# Substitutions in a nanobody designed against an anti-sigma factor antagonist

The target was an anti-sigma factor antagonist from Nonomuraea.

Target sequence: MELKVSTRSHAGQALVAIAGEIDLYTAPRLQSEFTRLLQDGPSRVVIDMSQVDFCDSTGMNVLLSALKRVRERGGQLEVAAPRPAVRKILQVTGLDSVFTVHEEVPEELLISEGS

Starting nanobody, numbered sequentially along the chain: EVQLVESGGGVVQPGGSLRLSCAASGFNVSDAVLYWYRQAAGIERELIASILHEDVPNYVDSVKGRFTISRDNSENTMYLQMNSLRAEDTGLYYCTALLLDRSSPELNGIVLYWGQGTLVTVSS

In silico complex, binder last:
């Protein structure tokens, strides 16, 4: 499945929507998008995972690397709306205590859609 | 073979200190995300501290400022320094390593290893 990534930024906050599968073959695209986004140093990054069907160890490594970079600058990286398979992985691995995990994309990020 | 062995647990008075050790074999601690969990009687196991690949620590609020997670790559060992201990810190403490292994079929190549636990008792 092809990976789709879209990013919206406003007032130091970014919403990164990911669709498809995050694995060895698609992770470089996602890594490139995070590298570009984090050059401007948003203070809060929320990753919308509601359309992510699959995430393996390669995909998780990309997310952990992004978290590290954001936290080094005093910011936050959060995960929103993970599907059951990804949510179970986060729970069993303890990563749901490392990432802030929301059931839904926070409404304040949706309200700024006209910007 | 991956193994984690905790040590350093014991009985201590409130306000006291303990240092827990987690000796690792079969992998380098520098290559893992490392955790400490604790489990008090009648309560589910709770993650209390983590340390990411490049020594970025995280703590739950109940231990922040009192506990310090660290690792020594030359000794292949993780530590938990526990200061200002309280009765509610009593429990079985486990170290855990998260490794990424694309060849593993479980959890999409995300693998967890657990130690057997070391008991900490804080009593007056």

All structures were predicted, and every binding outcome was computed from them rather than measured.

## Round 1: L112S

The L112S form of the binder was predicted to grip the target less tightly. Leu112, in CDR3, had rested against target Thr93, and the variant could not be placed reliably. Small, polar serine probably could not replace that hydrophobic contact. The starting design remained the parent sequence, to be replaced only by a variant that outranked it.

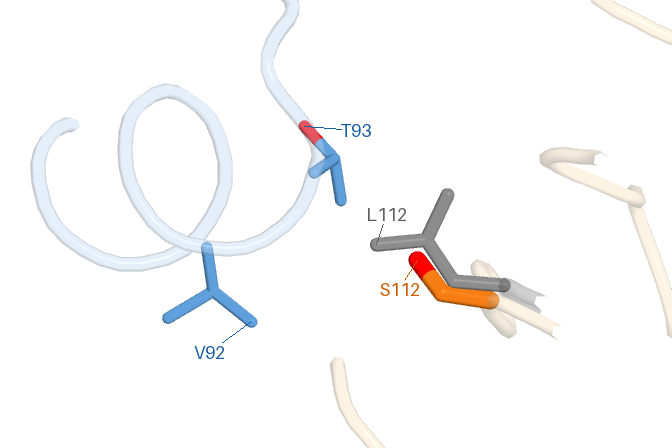
L112S beside target Val92 and Thr93, with the old side chain gray, the new one orange and target residues blue. Dashes in these pictures mark polar contacts in a single prediction; the text follows the consensus of the predictions, so the two can differ.

## Round 2: N58P/L98N

According to the model, N58P/L98N likely diminished binding. Asn58 in CDR2 had grazed target Arg71 and Val98, while Leu98 in CDR3 lay against target Thr93 and Leu95. No dependable complex emerged. A polar amide may have suited that nonpolar patch poorly, although proline could also have strained the backbone. Neither substitution was kept.

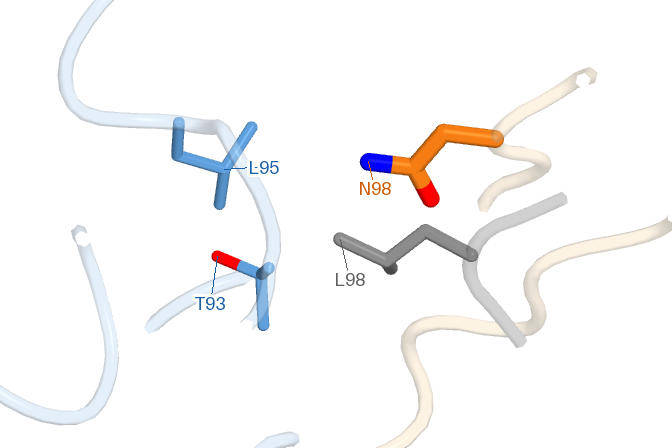
L98N near target Thr93 and Leu95.

## Round 3: E54Q/L112F

When E54Q/L112F was tried, modelled binding dropped. Glu54 in CDR2 had formed a salt bridge with target Lys68 while lying near the like-charged target Glu72. Neutral glutamine would remove both attraction and repulsion, and phenylalanine would put a rigid ring beside target Thr93. The variant's placement was uncertain, neither substitution could be singled out, and both were discarded.

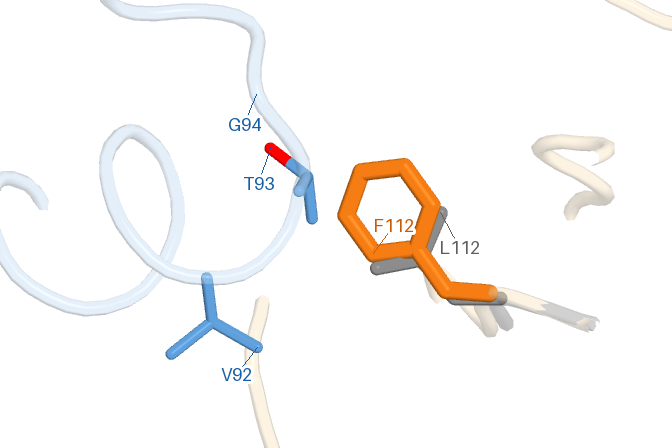
L112F overlaid on the parent's pose, with target Val92, Thr93 and Gly94.

## Round 4: V33D/L112Y

Applied to the parent sequence, V33D/L112Y disfavored predicted binding. Val33 in CDR1 had lightly touched target Leu64, and binder Leu112 had met target Thr93. Charge beside a hydrophobic residue or crowding by tyrosine could explain the result, but no trustworthy arrangement was available to distinguish them. The parent sequence stood.

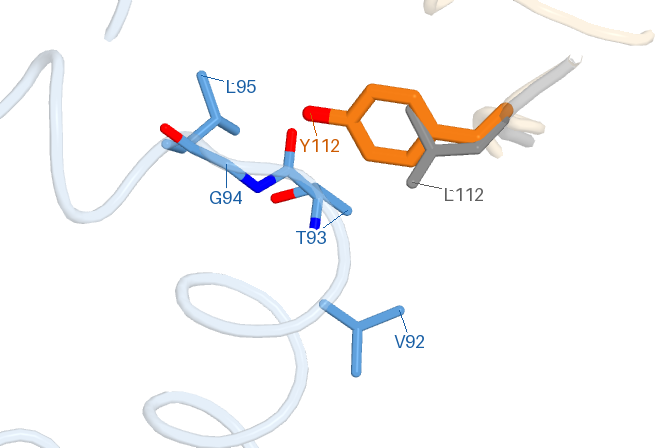
L112Y superimposed on the parent's pose, beside target residues Val92 to Leu95.

## Round 5: N108P/I110L

The N108P/I110L form gripped the target less tightly in the prediction. In CDR3, Asn108 had contacted target Phe54, Asp56 and Ile89 and hydrogen-bonded to the backbones of target Cys55 and Ser57. Binder Ile110 had lain against target Ser57, Met60 and Thr93.

The new contacts were unresolved. Proline lacks both a side-chain amide and a backbone NH, so it plausibly disrupted the hydrogen bonds, though leucine's different branching may also have mattered. The pair was dropped.

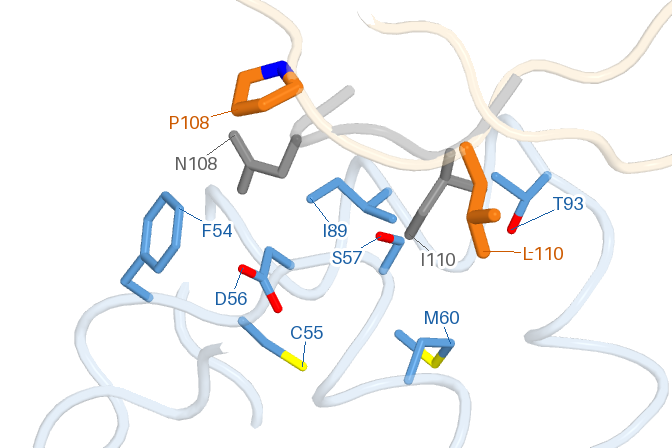
N108P/I110L overlaid on the parent's pose, with target Phe54 to Ser57, Met60, Ile89 and Thr93.

## Round 6: L98W/G109Q

The model indicated that L98W/G109Q likely diminished binding. Both substitutions enlarged CDR3 residues: Leu98 had sat against target Thr93 and Leu95, and Gly109 had brushed target Ser57. The variant found no convincing fit, perhaps because the loop had little room for added bulk, and it was set aside.

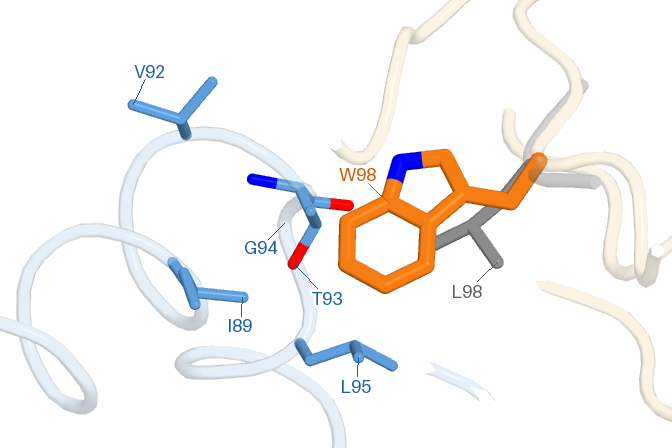
L98W laid onto the parent's pose, near target Ile89 and Val92 to Leu95.

## Round 7: L100S

With L100S, computed binding fell. Leu100 in CDR3 had leaned on target Ser57 and Asn61, and the variant's position was uncertain. Although both partners are polar, serine was probably too short to cover the same helical surface. Leucine was retained.

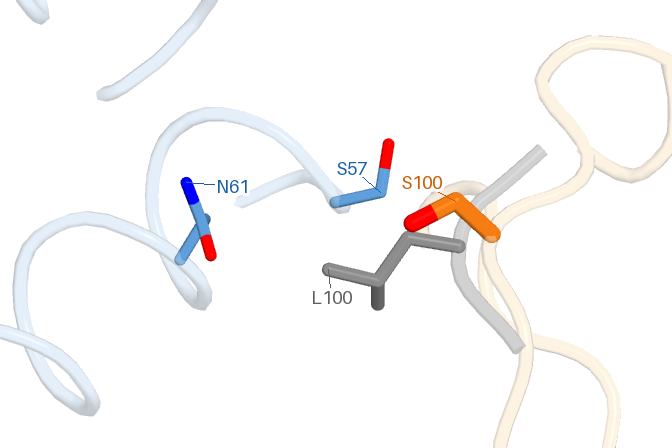
L100S overlaid on the parent's pose, with target Ser57 and Asn61.

## Round 8: L52G

Introduced into the parent sequence, L52G was predicted to disfavor binding. Leu52 in CDR2 had made only glancing contact with target Leu67 and Val98, yet without it no reliable complex was obtained. Glycine may have removed useful hydrophobic surface or loosened the loop, and it was not adopted.

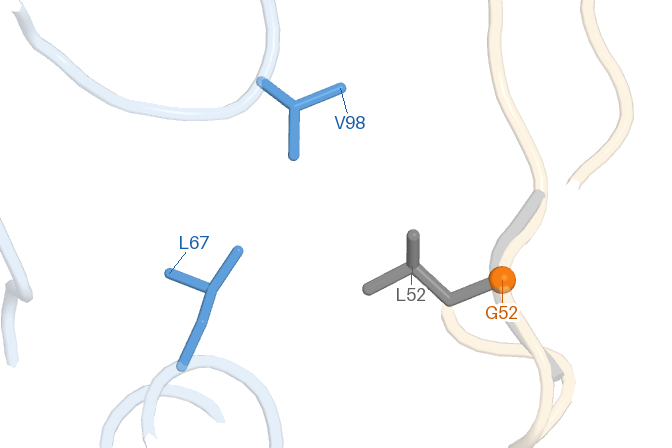
L52G superimposed on the parent's pose, near target Leu67 and Val98.

## Round 9: R102P

The R102P form was predicted to grip the target more tightly. Arg102 in CDR3 had rested on target Leu24, whereas proline only skimmed target Ser57 and Thr58. Binder Glu54 also stopped packing against target Lys68. These contacts did not explain the gain, although proline may have stiffened the loop in a useful shape. This variant became the parent sequence.

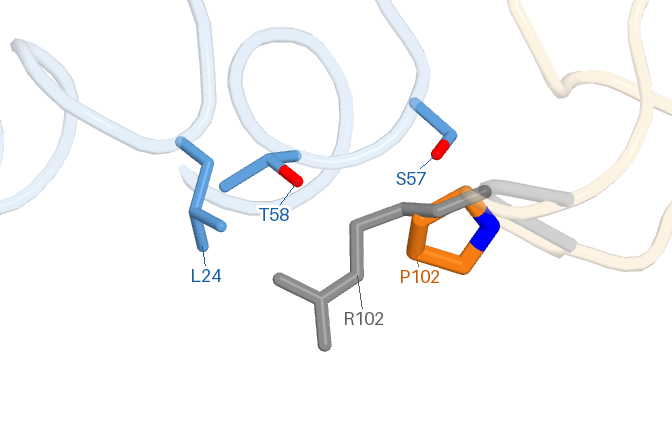
R102P with target Leu24, Ser57 and Thr58.

## Round 10: S30E/H53D

By the model's account, S30E/H53D likely enhanced binding greatly. Position 30 in CDR1 made no persistent target contact before or after. His53 in CDR2 had made none either, but Asp53 just reached target Lys68. Added negative charge may have attracted that lysine, though so light a contact hardly explained so large a gain, and neither substitution was tested alone. Both joined R102P in the parent sequence.

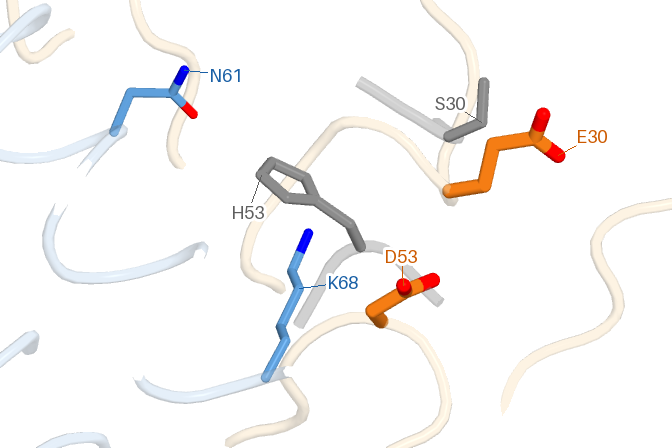
S30E/H53D with target Asn61 and Lys68.

## Round 11: L52F/I110F

When L52F/I110F was tried, modelled binding held roughly steady. Binder Leu52 by now nestled against target Leu64, Leu67, Lys68 and Val98, and phenylalanine kept all but Lys68. Binder Phe110 retained isoleucine's partners and added target Asp56 and Ile89.

Nearby, binder Asn108 and Gly109 gained backbone hydrogen bonds to target Ser57. However, Asn108 lost its bond to target Cys55 and its contact with target Ile89, and binder Leu107 left target Val92. Gains and losses apparently cancelled, and the parent sequence was unchanged.

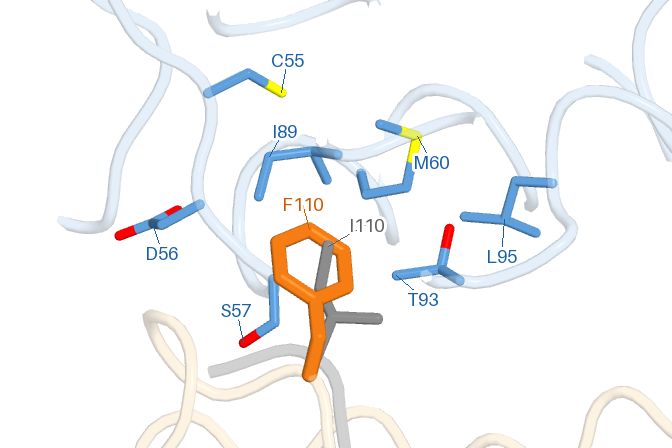
I110F among target Cys55 to Ser57, Met60, Ile89, Thr93 and Leu95.

## Round 12: L52M/L100Y

Applied to the parent sequence, L52M/L100Y strongly disfavored predicted binding. Binder Leu52 had occupied the patch around target Leu64 and Leu67, and binder Leu100 had covered target Ser57 and Asn61. No credible docking remained. Flexible methionine may have fitted less snugly, or tyrosine may have been too bulky. Both leucines stayed.

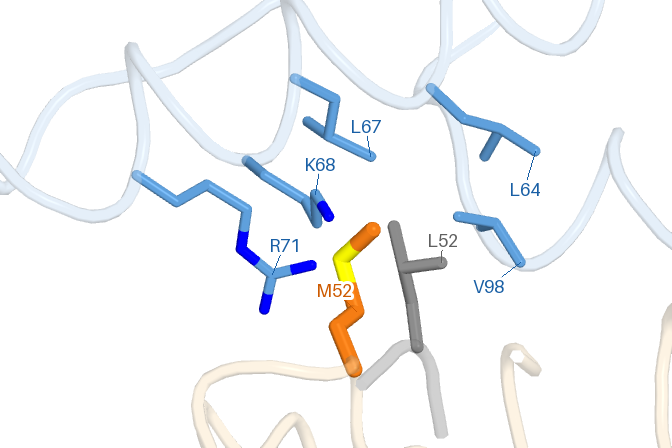
L52M beside target Leu64, Leu67, Lys68, Arg71 and Val98.

## Round 13: D55T/P57I

The D55T/P57I form gripped the target more tightly in the model. In CDR2, Asp55 had scarcely reached target Arg71, whereas Thr55 made a backbone hydrogen bond with it and packed against both it and target Glu72. Binder position 57 had no lasting target contact in either form.

Elsewhere, binder Tyr35 gained a hydrogen bond to the backbone of target Gly94, binder Val56 settled against target Leu67, and binder Asp53 came near the like-charged target Glu72. Neutral threonine may have suited that glutamate's surroundings better, or removing proline may have let the loop adjust. Both substitutions were carried forward.

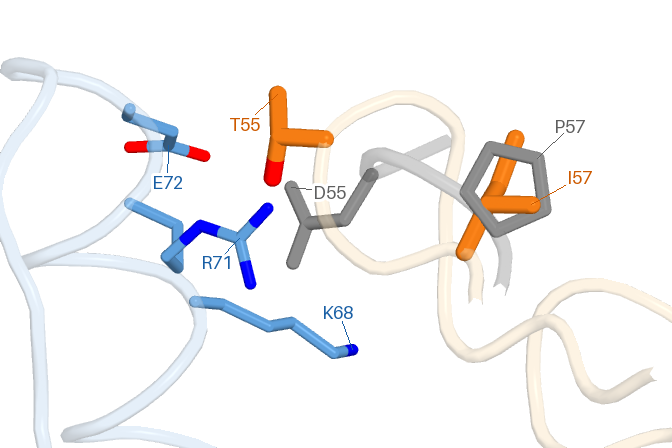
D55T/P57I with target Lys68, Arg71 and Glu72.

## Round 14: G109T

According to the model, G109T likely diminished binding severely. Gly109 in CDR3 had grazed target Ser57, but threonine found no consistent partner. Binder Leu100 gained contact with target Met60 and a backbone hydrogen bond with target Asn61. Against this, binder Tyr35 lost its bond to target Gly94, and binder Leu107 and Asn108 parted from target Val92 and Phe54, respectively. As with glutamine in round 6, adding a side chain may have disturbed a loop shape that depended on glycine. The substitution was rejected.

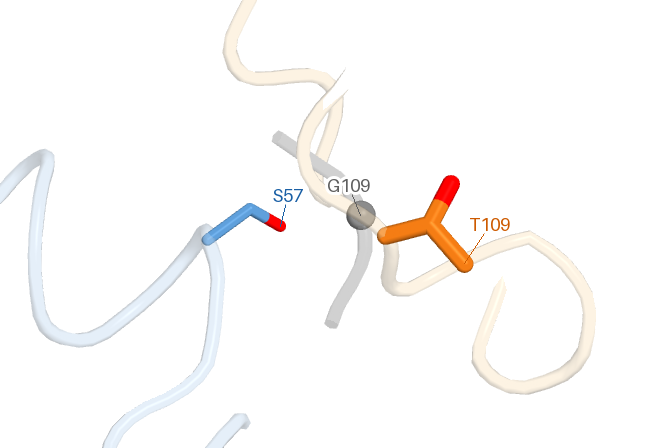
G109T with target Ser57.

## Round 15: V56E/L100H

With V56E/L100H, computed binding dropped sharply. Val56 in CDR2 had contacted target Leu67 and Arg71, and Leu100 in CDR3 had met target Ser57 and Asn61. The variant could not be positioned with confidence. Glutamate might pair with arginine but would suit the neighboring leucine poorly, while histidine may not have reproduced aliphatic packing. Neither was retained.

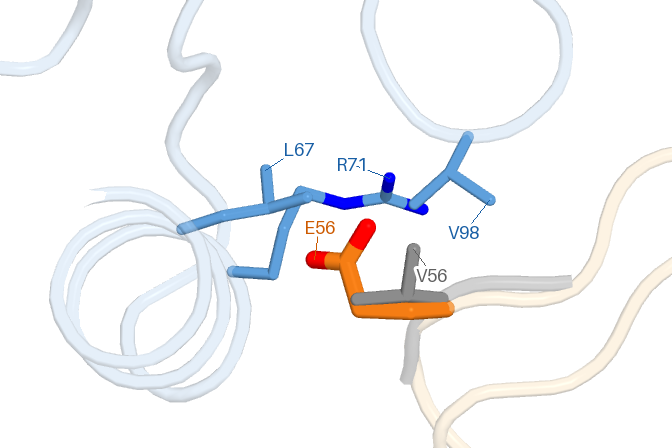
V56E overlaid on the parent's pose, with target Leu67, Arg71 and Val98.

## Round 16: S50Y/I110Y

Made in the parent sequence, S50Y/I110Y heavily disfavored predicted binding. Ser50 in CDR2 had hydrogen-bonded to target Ser97, and Ile110 in CDR3 had rested on target Ser57, Met60 and Thr93. The new geometry was uncertain. Because Phe110 had been tolerated in round 11, a ring there seemed an insufficient explanation. Burial of tyrosine's hydroxyl or crowding at binder position 50 was more plausible. The pair was discarded.

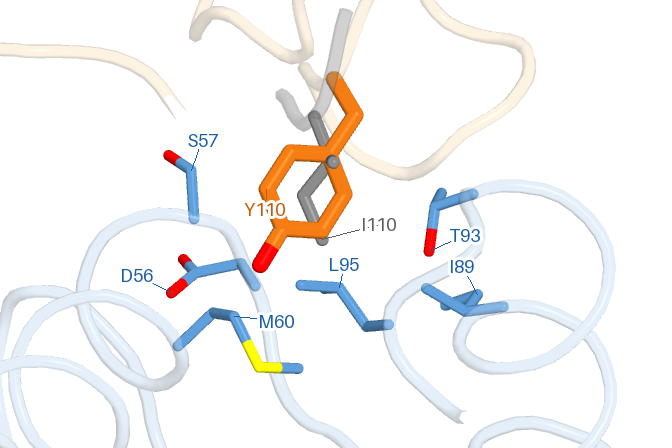
I110Y laid onto the parent's pose, among target Asp56, Ser57, Met60, Ile89, Thr93 and Leu95.

## R102P/S30E/H53D/D55T/P57I

The best design combined the substitutions from rounds 9, 10 and 13, and its predicted binding was far better than that of the start.

Final sequence: EVQLVESGGGVVQPGGSLRLSCAASGFNVEDAVLYWYRQAAGIERELIASILDETVINYVDSVKGRFTISRDNSENTMYLQMNSLRAEDTGLYYCTALLLDPSSPELNGIVLYWGQGTLVTVSS

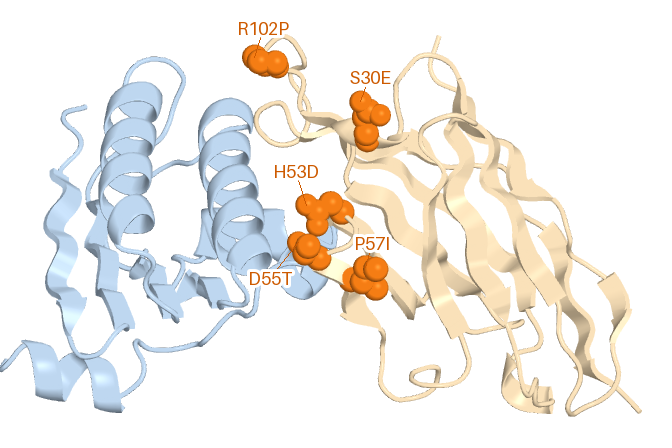
The whole final complex, with the target pale blue, the binder pale orange and side chains that differ from the start as orange spheres.

The predictions favored a binder that engaged the surface around target Ser57 and Thr93 through CDR3. Aliphatic side chains at binder Leu98, Leu100, Leu107, Ile110 and Leu112 supplied the packing, while binder Asn108 and, from CDR1, Tyr35 hydrogen-bonded to the target backbone. Pro102 and Gly109 were preferred in the binder, possibly for loop shape.

In CDR2, the favored design placed hydrophobic Leu52 and Val56 around target Leu67, small polar Ser50 beside target Ser97, acidic Asp53 against target Lys68, and neutral Thr55 against target Arg71 and Glu72. The last two binder residues arrived with Glu30 and Ile57, respectively, so their individual contributions remained unknown.

The predictions argued against shrinking binder Leu52, Leu100 or Leu112 and against giving position 109 a side chain. Less certainly, because these were tested in pairs, they disfavored proline at binder position 108, polar replacements at 56 and 98, and large rings at 50, 98, 100 and 112. Even where larger rings were tolerated, as with phenylalanine at both 52 and 110, they brought no predicted gain.